Engineer: The target is a phage gp6-like head-tail connector protein from Brucella, possibly one domain of it: MAVDLDRLKRHLRIEFDDEDTELEGYLAAAQGSALRYMNRDAVPAGAEAEVDAAILLIAGDLHENRERQSTVELFENRSARWLLDPYRLLRV

The starting nanobody is: QVQLVESGGGLVQAGGSLRLSCAASGFTLRDYLVAWFRRAPGKEREFVAAIIVIGGDTFYTDSVKGRFTISRDHAKNTVSLQMNSLRPEDTAVYYCAAVYLKYDPSVPPPYWGQGTRVTVSA

Computed backbone of the complex, before any changes:
Amino acid sequence: MAVDLDRLKRHLRIEFDDEDTELEGYLAAAQGSALRYMNRDAVPAGAEAEVDAAILLIAGDLHENRERQSTVELFENRSARWLLDPYRLLRV
Amino acid sequence: QVQLVESGGGLVQAGGSLRLSCAASGFTLRDYLVAWFRRAPGKEREFVAAIIVIGGDTFYTDSVKGRFTISRDHAKNTVSLQMNSLRPEDTAVYYCAAVYLKYDPSVPPPYWGQGTRVTVSA
Repeated sequence: MAVDLDRLKRHLRIEFDDEDTELEGYLAAAQGSALRYMNRDAVPAGAEAEVDAAILLIAGDLHENRERQSTVELFENRSARWLLDPYRLLRV
Repeated sequence: QVQLVESGGGLVQAGGSLRLSCAASGFTLRDYLVAWFRRAPGKEREFVAAIIVIGGDTFYTDSVKGRFTISRDHAKNTVSLQMNSLRPEDTAVYYCAAVYLKYDPSVPPPYWGQGTRVTVSA
């Protein structure tokens, strides 16, 4: 995964280290959400850049949502879903 | 009226360069992720590169790293793809797409351009 803490902090315009543990948690949660959405246990070969972009977008939403009182829309990140849809394994 | 328009495609010999442009009208790209995709004849569309316009963070598929550079121009409301060291396997129709960065259920789905053809001869 090429999305690390420094990239997430730059995306969110965070210049301090006080939230590093929480931000690492958001990255881990975002990765898990992307894999679950794709119904996969690993990032497919050749999809790394798109999945990394989706992970960054999801992690950013998790950070923004912690400061707002709306959690109902986390699963409806259309931008991240759009990036991940081509790699989704649909078993229904 | 919202529109994305690609330009800059053409015929070039292997080893050559082209610069593709994706221009937005009717909205600003600032709050968008802009991505380039390509589709070769008989193949599925594949991701090439993306940029998060406001922060400038970029993403590249492995086969183009070091050869292609995605960039933004806020004043012109465009995103460009500089393609160097072109190979015959880069031959495709190239599409740009823009997807809104933030969650907002009122924002329309991703916008797509019509595509620009790139042909790389051996």

With each chain numbered sequentially, how does it sit?

Analyst: The structures and every shift in binding here come from computation, not measurement. In the binder's CDR2, Asp57 forms a salt bridge with target Arg7, and Phe59 lies against target Arg7, Ala49, Asp52 and Ala53. Target Trp82, on a helix, is surrounded by CDR3 residues Ala97, Val99 and Pro110 and framework residues Phe37 and Trp112.

Engineer: Do D57Y, F59H and Y103H together weaken binding?

Analyst: Yes, it is predicted to be far weaker. The original side chains meet target Arg7, the helix around Ala53, and Glu76. The variant has no reliable pose, and this trial cannot single out an edit.

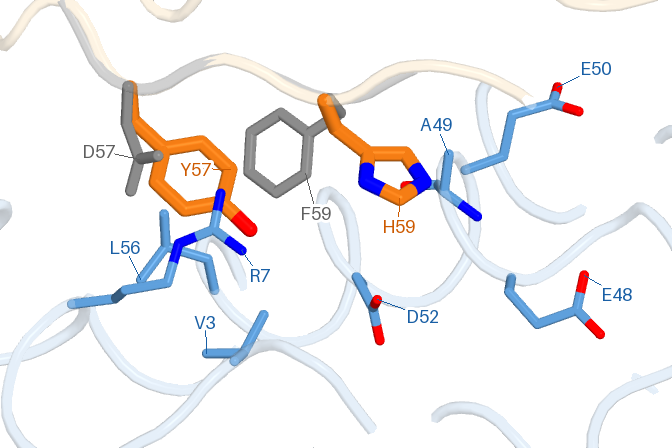
F59H and D57Y overlaid on the earlier pose near target Arg7, Ala49 and Asp52, with old side chains gray, new ones orange and target residues blue. Only one of the repeated predictions is pictured each time, with dashes for its possible hydrogen bonds; the description keeps to bonds found in a majority of the models.

Engineer: Where does the I54D, D57W and V99H variant land against the incumbent?

Analyst: On par in the predictions, so the start stays. Binder Asp54 gains a salt bridge to target Arg13, while Trp57 trades its bridge for packing against target Arg10 and His11. Binder His99 hydrogen bonds to the backbone of target Arg78. Gains and losses may cancel.

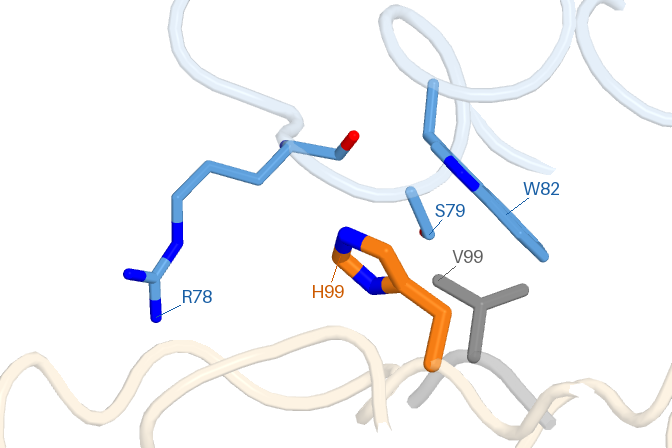
V99H beside target Arg78, Ser79 and Trp82.

Engineer: What's the verdict on I52E?

Analyst: Unfavorable, with weaker binding predicted. Binder Ile52 rests against target His11 and Leu56, whereas glutamate only grazes His11. A charge probably suits this partly nonpolar patch poorly.

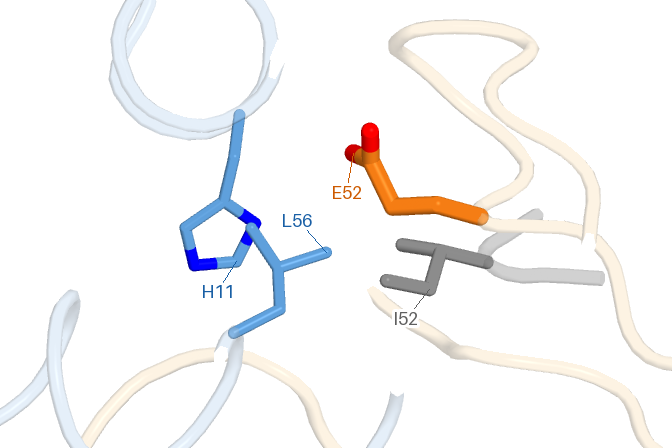
I52E beside target His11 and Leu56.

Engineer: Would I54R improve the binder?

Analyst: Probably not; computed binding looks unchanged. Isoleucine hardly reaches target Arg13, and arginine lies against it, but their shared positive charge may offset the added contact.

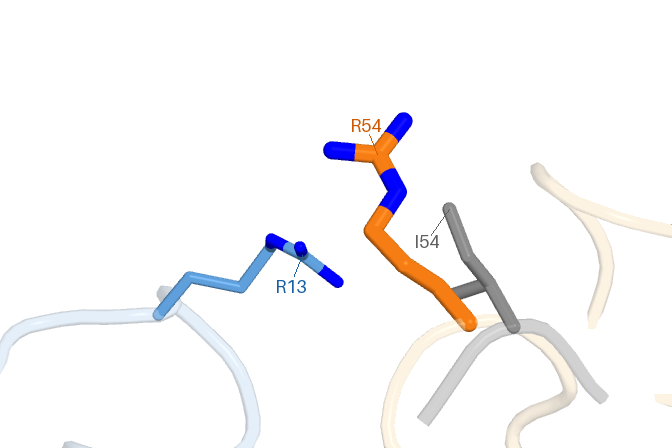
I54R beside target Arg13.

Engineer: Does K102R help, hurt, or neither?

Analyst: It is predicted to be neutral. Lysine already touches target Glu64, and arginine adds a salt bridge. Such bridges often barely repay the cost of displacing water.

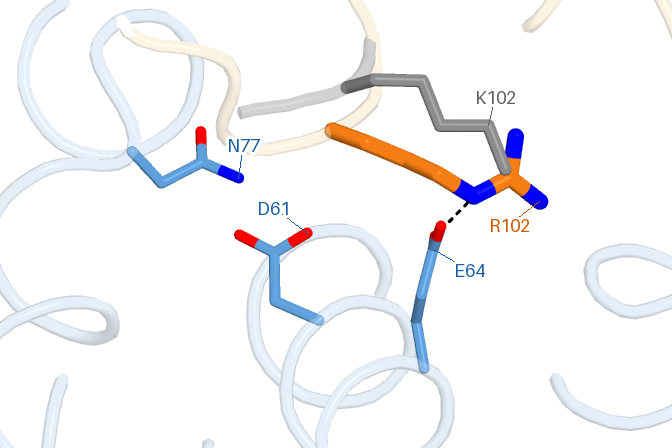
K102R near target Asp61, Glu64 and Asn77.

Engineer: Is D57Y worth making alone?

Analyst: Probably not; binding is predicted to fall steeply. Tyrosine removes the charge that pairs with target Arg7, and no dependable pose emerges. This edit could be enough to explain the first trial.

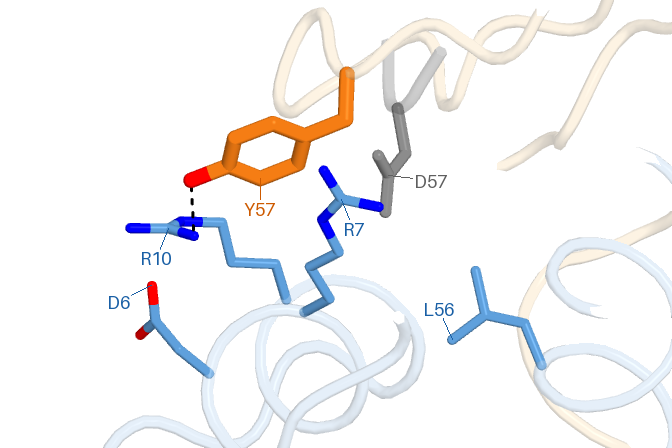
D57Y near target Arg7, Arg10 and Leu56.

Engineer: Does D57W alone make a weaker binder?

Analyst: Yes, far weaker in the predictions. Again target Arg7 loses its acidic partner, and the pose is uncertain. Since the same tryptophan is tolerated alongside I54D and V99H, their added contacts may compensate there.

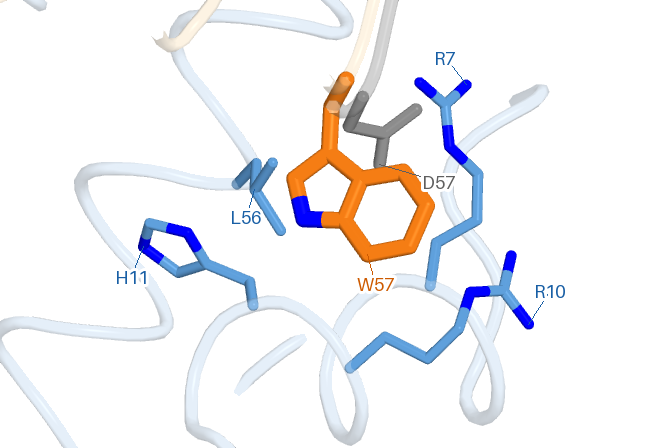
D57W near target Arg7, Arg10 and His11.

Engineer: Where does K102H land?

Analyst: Level with the incumbent in computed binding. Histidine keeps lysine's contact with target Glu64 and hydrogen bonds to it, while binder Asp57 gains a bridge to target Arg10. Position 102 seems to accept several hydrogen bond donors.

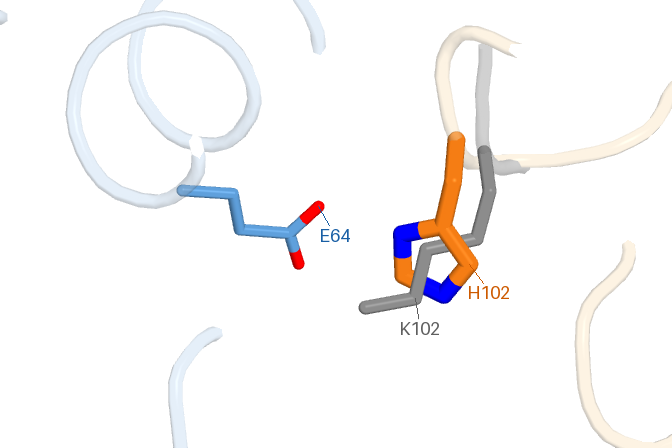
K102H beside target Glu64.

Engineer: What's the verdict on Y100P?

Analyst: Favorable: stronger binding is predicted, and the edit is kept. Both residues hydrogen bond through their backbone to target Ser79. Binder Leu101 gains a backbone hydrogen bond to target Asn77, while Phe59 loses touch with target Arg7. Proline restricts the backbone, so it may hold CDR3 in a shape that fits.

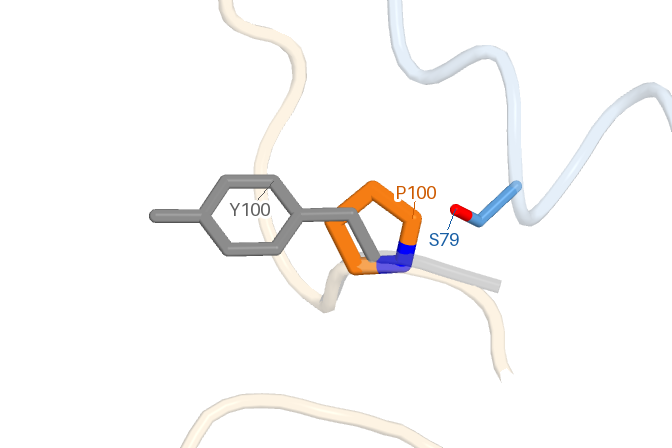
Y100P beside target Ser79.

Engineer: Would F59W make this new incumbent better?

Analyst: Probably not; predicted binding looks far worse. Binder Phe59 sits against target Asp52 and Ala53, and the variant cannot be placed with confidence. The helix surface may leave no room for a larger ring.

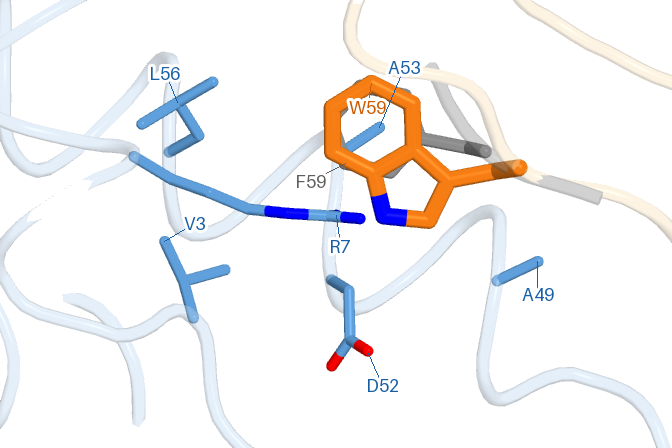
F59W near target Ala49, Asp52 and Ala53.

Engineer: How would you rate V99I?

Analyst: It hurts predicted binding. Valine and isoleucine both touch target Ser79 and Trp82, so the contacts alone don't explain it. The extra carbon may crowd the site.

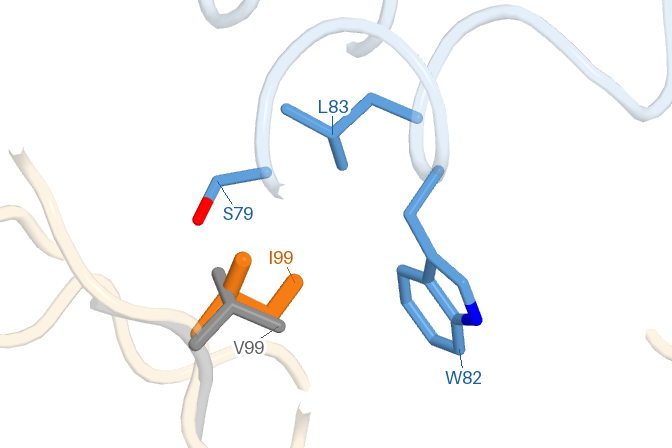
V99I near target Ser79, Trp82 and Leu83.

Engineer: What about F59Y, is it worth it?

Analyst: Probably not; a large drop in binding is expected. Only a hydroxyl is added to the ring facing target Asp52 and Ala53, yet no trustworthy pose remains. Like tryptophan, tyrosine is larger and more polar than phenylalanine, which suggests a snug, nonpolar fit.

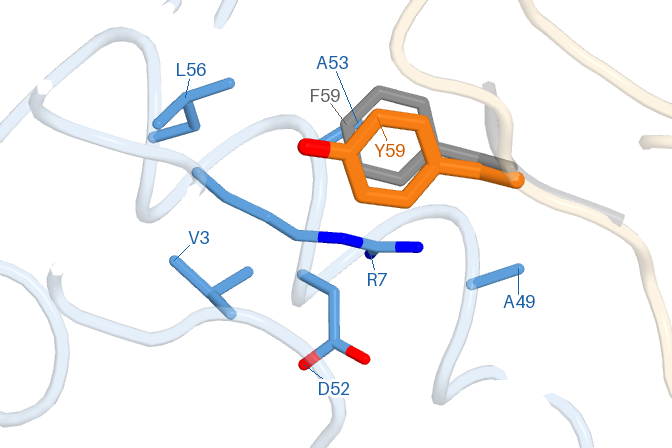
F59Y near target Ala49, Asp52 and Ala53.

Engineer: Does P109V weaken binding?

Analyst: No, it is predicted to strengthen it, and it joins Y100P in the incumbent. Binder Pro109 makes no consistent contact, but valine reaches target Arg78 and Trp82. Binder Asp104 and Val107 also pick up backbone hydrogen bonds to that arginine. Nonpolar cover for the tryptophan and a freer backbone could both contribute.

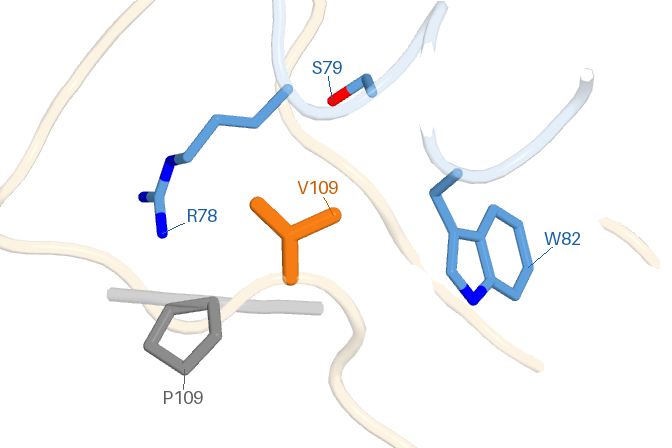
P109V beside target Arg78, Ser79 and Trp82.

Engineer: Where do Y103D, V107P and V109E together land?

Analyst: Below the incumbent, as modelled. Binder Asp103 keeps contact with target Glu76 and adds a hydrogen bond to the backbone of target Arg78. However, binder Pro107 loses its backbone bond to that arginine, and Glu109 gives up valine's packing against target Arg78 and Trp82. Those losses plausibly dominate, though no edit is isolated.

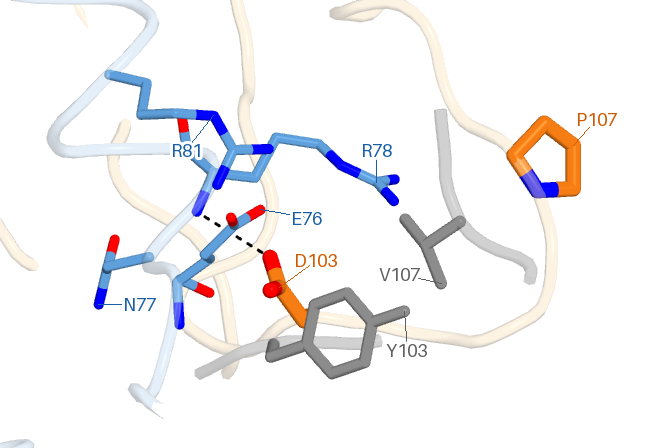
Y103D and V107P near target Glu76, Asn77 and Arg78.

Engineer: What's the verdict on I52R, G55A and P110L?

Analyst: Unfavorable, with far weaker binding predicted. In the incumbent, Ile52 meets target His11 and Leu56, Gly55 skims target Arg10, and Pro110 leans on target Trp82. All three edits add bulk, but without a credible pose the cause stays open.

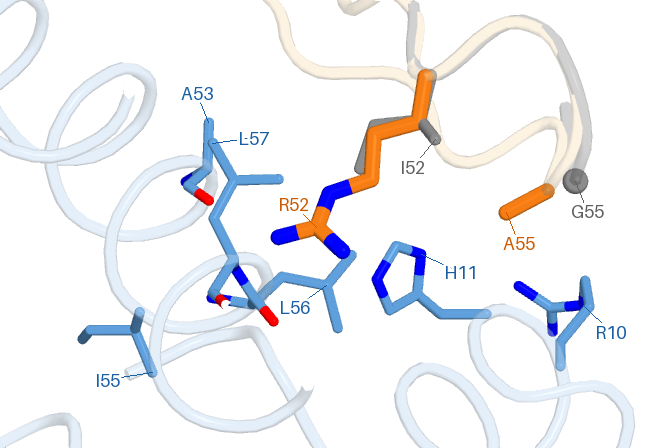
I52R and G55A overlaid on the earlier pose near target Arg10, His11 and Leu56.

Engineer: Would I52V, I54R and V99A make the binder better?

Analyst: Probably, yes; predicted binding improves, and all three carry forward. Binder Val52 now only brushes target His11 and Leu56, Arg54 sits near the like charge of target Arg13, and Ala99 retains contact with target Ser79 and Trp82. Binder Phe59, Leu101 and Tyr103 gain packing against target Leu56, His11 and Arg78, respectively. Tyr103 leaves target Glu76, and binder Asp104 and Val107 lose their backbone bonds to target Arg78. Smaller side chains may let the surfaces settle closer, but no single edit can take the credit.

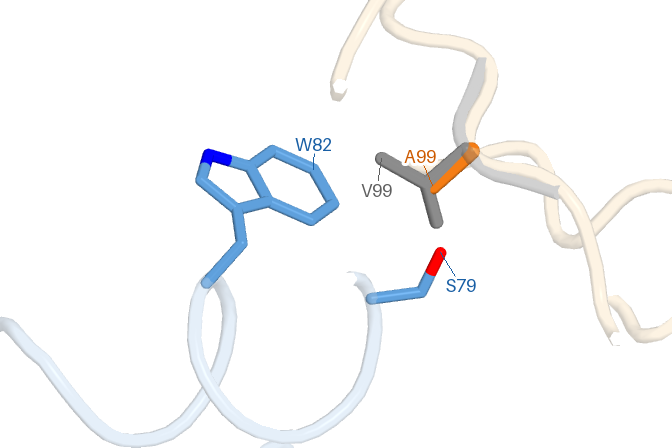
V99A beside target Ser79 and Trp82.

Engineer: Does P110W help, hurt, or neither?

Analyst: It hurts predicted binding badly. Proline touches target Trp82, and tryptophan also reaches target Ser79 and Leu83. Yet binder Ala97 and Ala99 both lose Trp82, and Ala99 loses Ser79 too. Despite new contacts from binder Arg45 and Val109, the large ring seems to displace its neighbours.

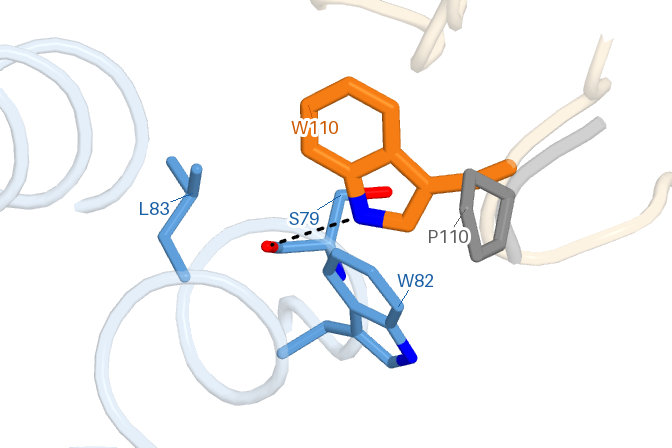
P110W beside target Ser79, Trp82 and Leu83.

Engineer: Which design ranks best overall?

Analyst: The one carrying I52V, I54R, V99A, Y100P and P109V. It is predicted to bind far better than the start, with a confidently modelled interface.

Its sequence is: QVQLVESGGGLVQAGGSLRLSCAASGFTLRDYLVAWFRRAPGKEREFVAAIVVRGGDTFYTDSVKGRFTISRDHAKNTVSLQMNSLRPEDTAVYYCAAAPLKYDPSVPVPYWGQGTRVTVSA

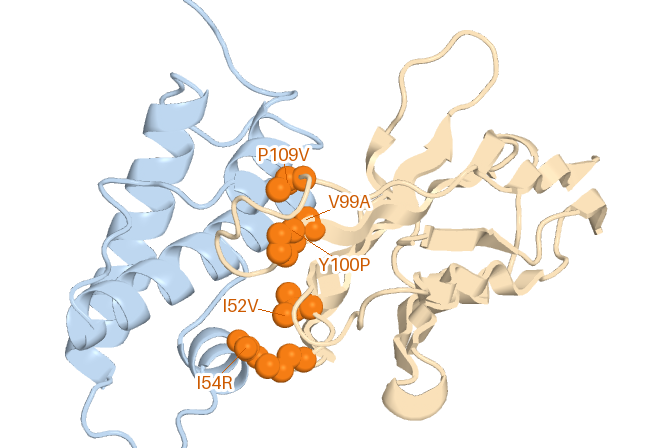
The final complex, with the target pale blue, the binder pale orange and side chains that differ from the start as orange spheres.

Engineer: So what does this target want from a binder?

Analyst: The predictions favor two anchors. In CDR2, they favor aspartate at 57 to pair with target Arg7, phenylalanine at 59 against the helix around target Ala53, and a modest aliphatic residue at 52. Around target Trp82, they favor compact nonpolar residues at binder positions 97, 99, 109 and 110, backed by framework Phe37 and Trp112, with proline at 100 beside target Ser79. Binder positions 54 and 102 are more forgiving.

They disfavor a charge at 52, larger rings at 59, isoleucine at 99, tryptophan at 110, and an aromatic at 57 without compensating edits. An added contact is not enough by itself, especially when it costs the neighbouring residues theirs.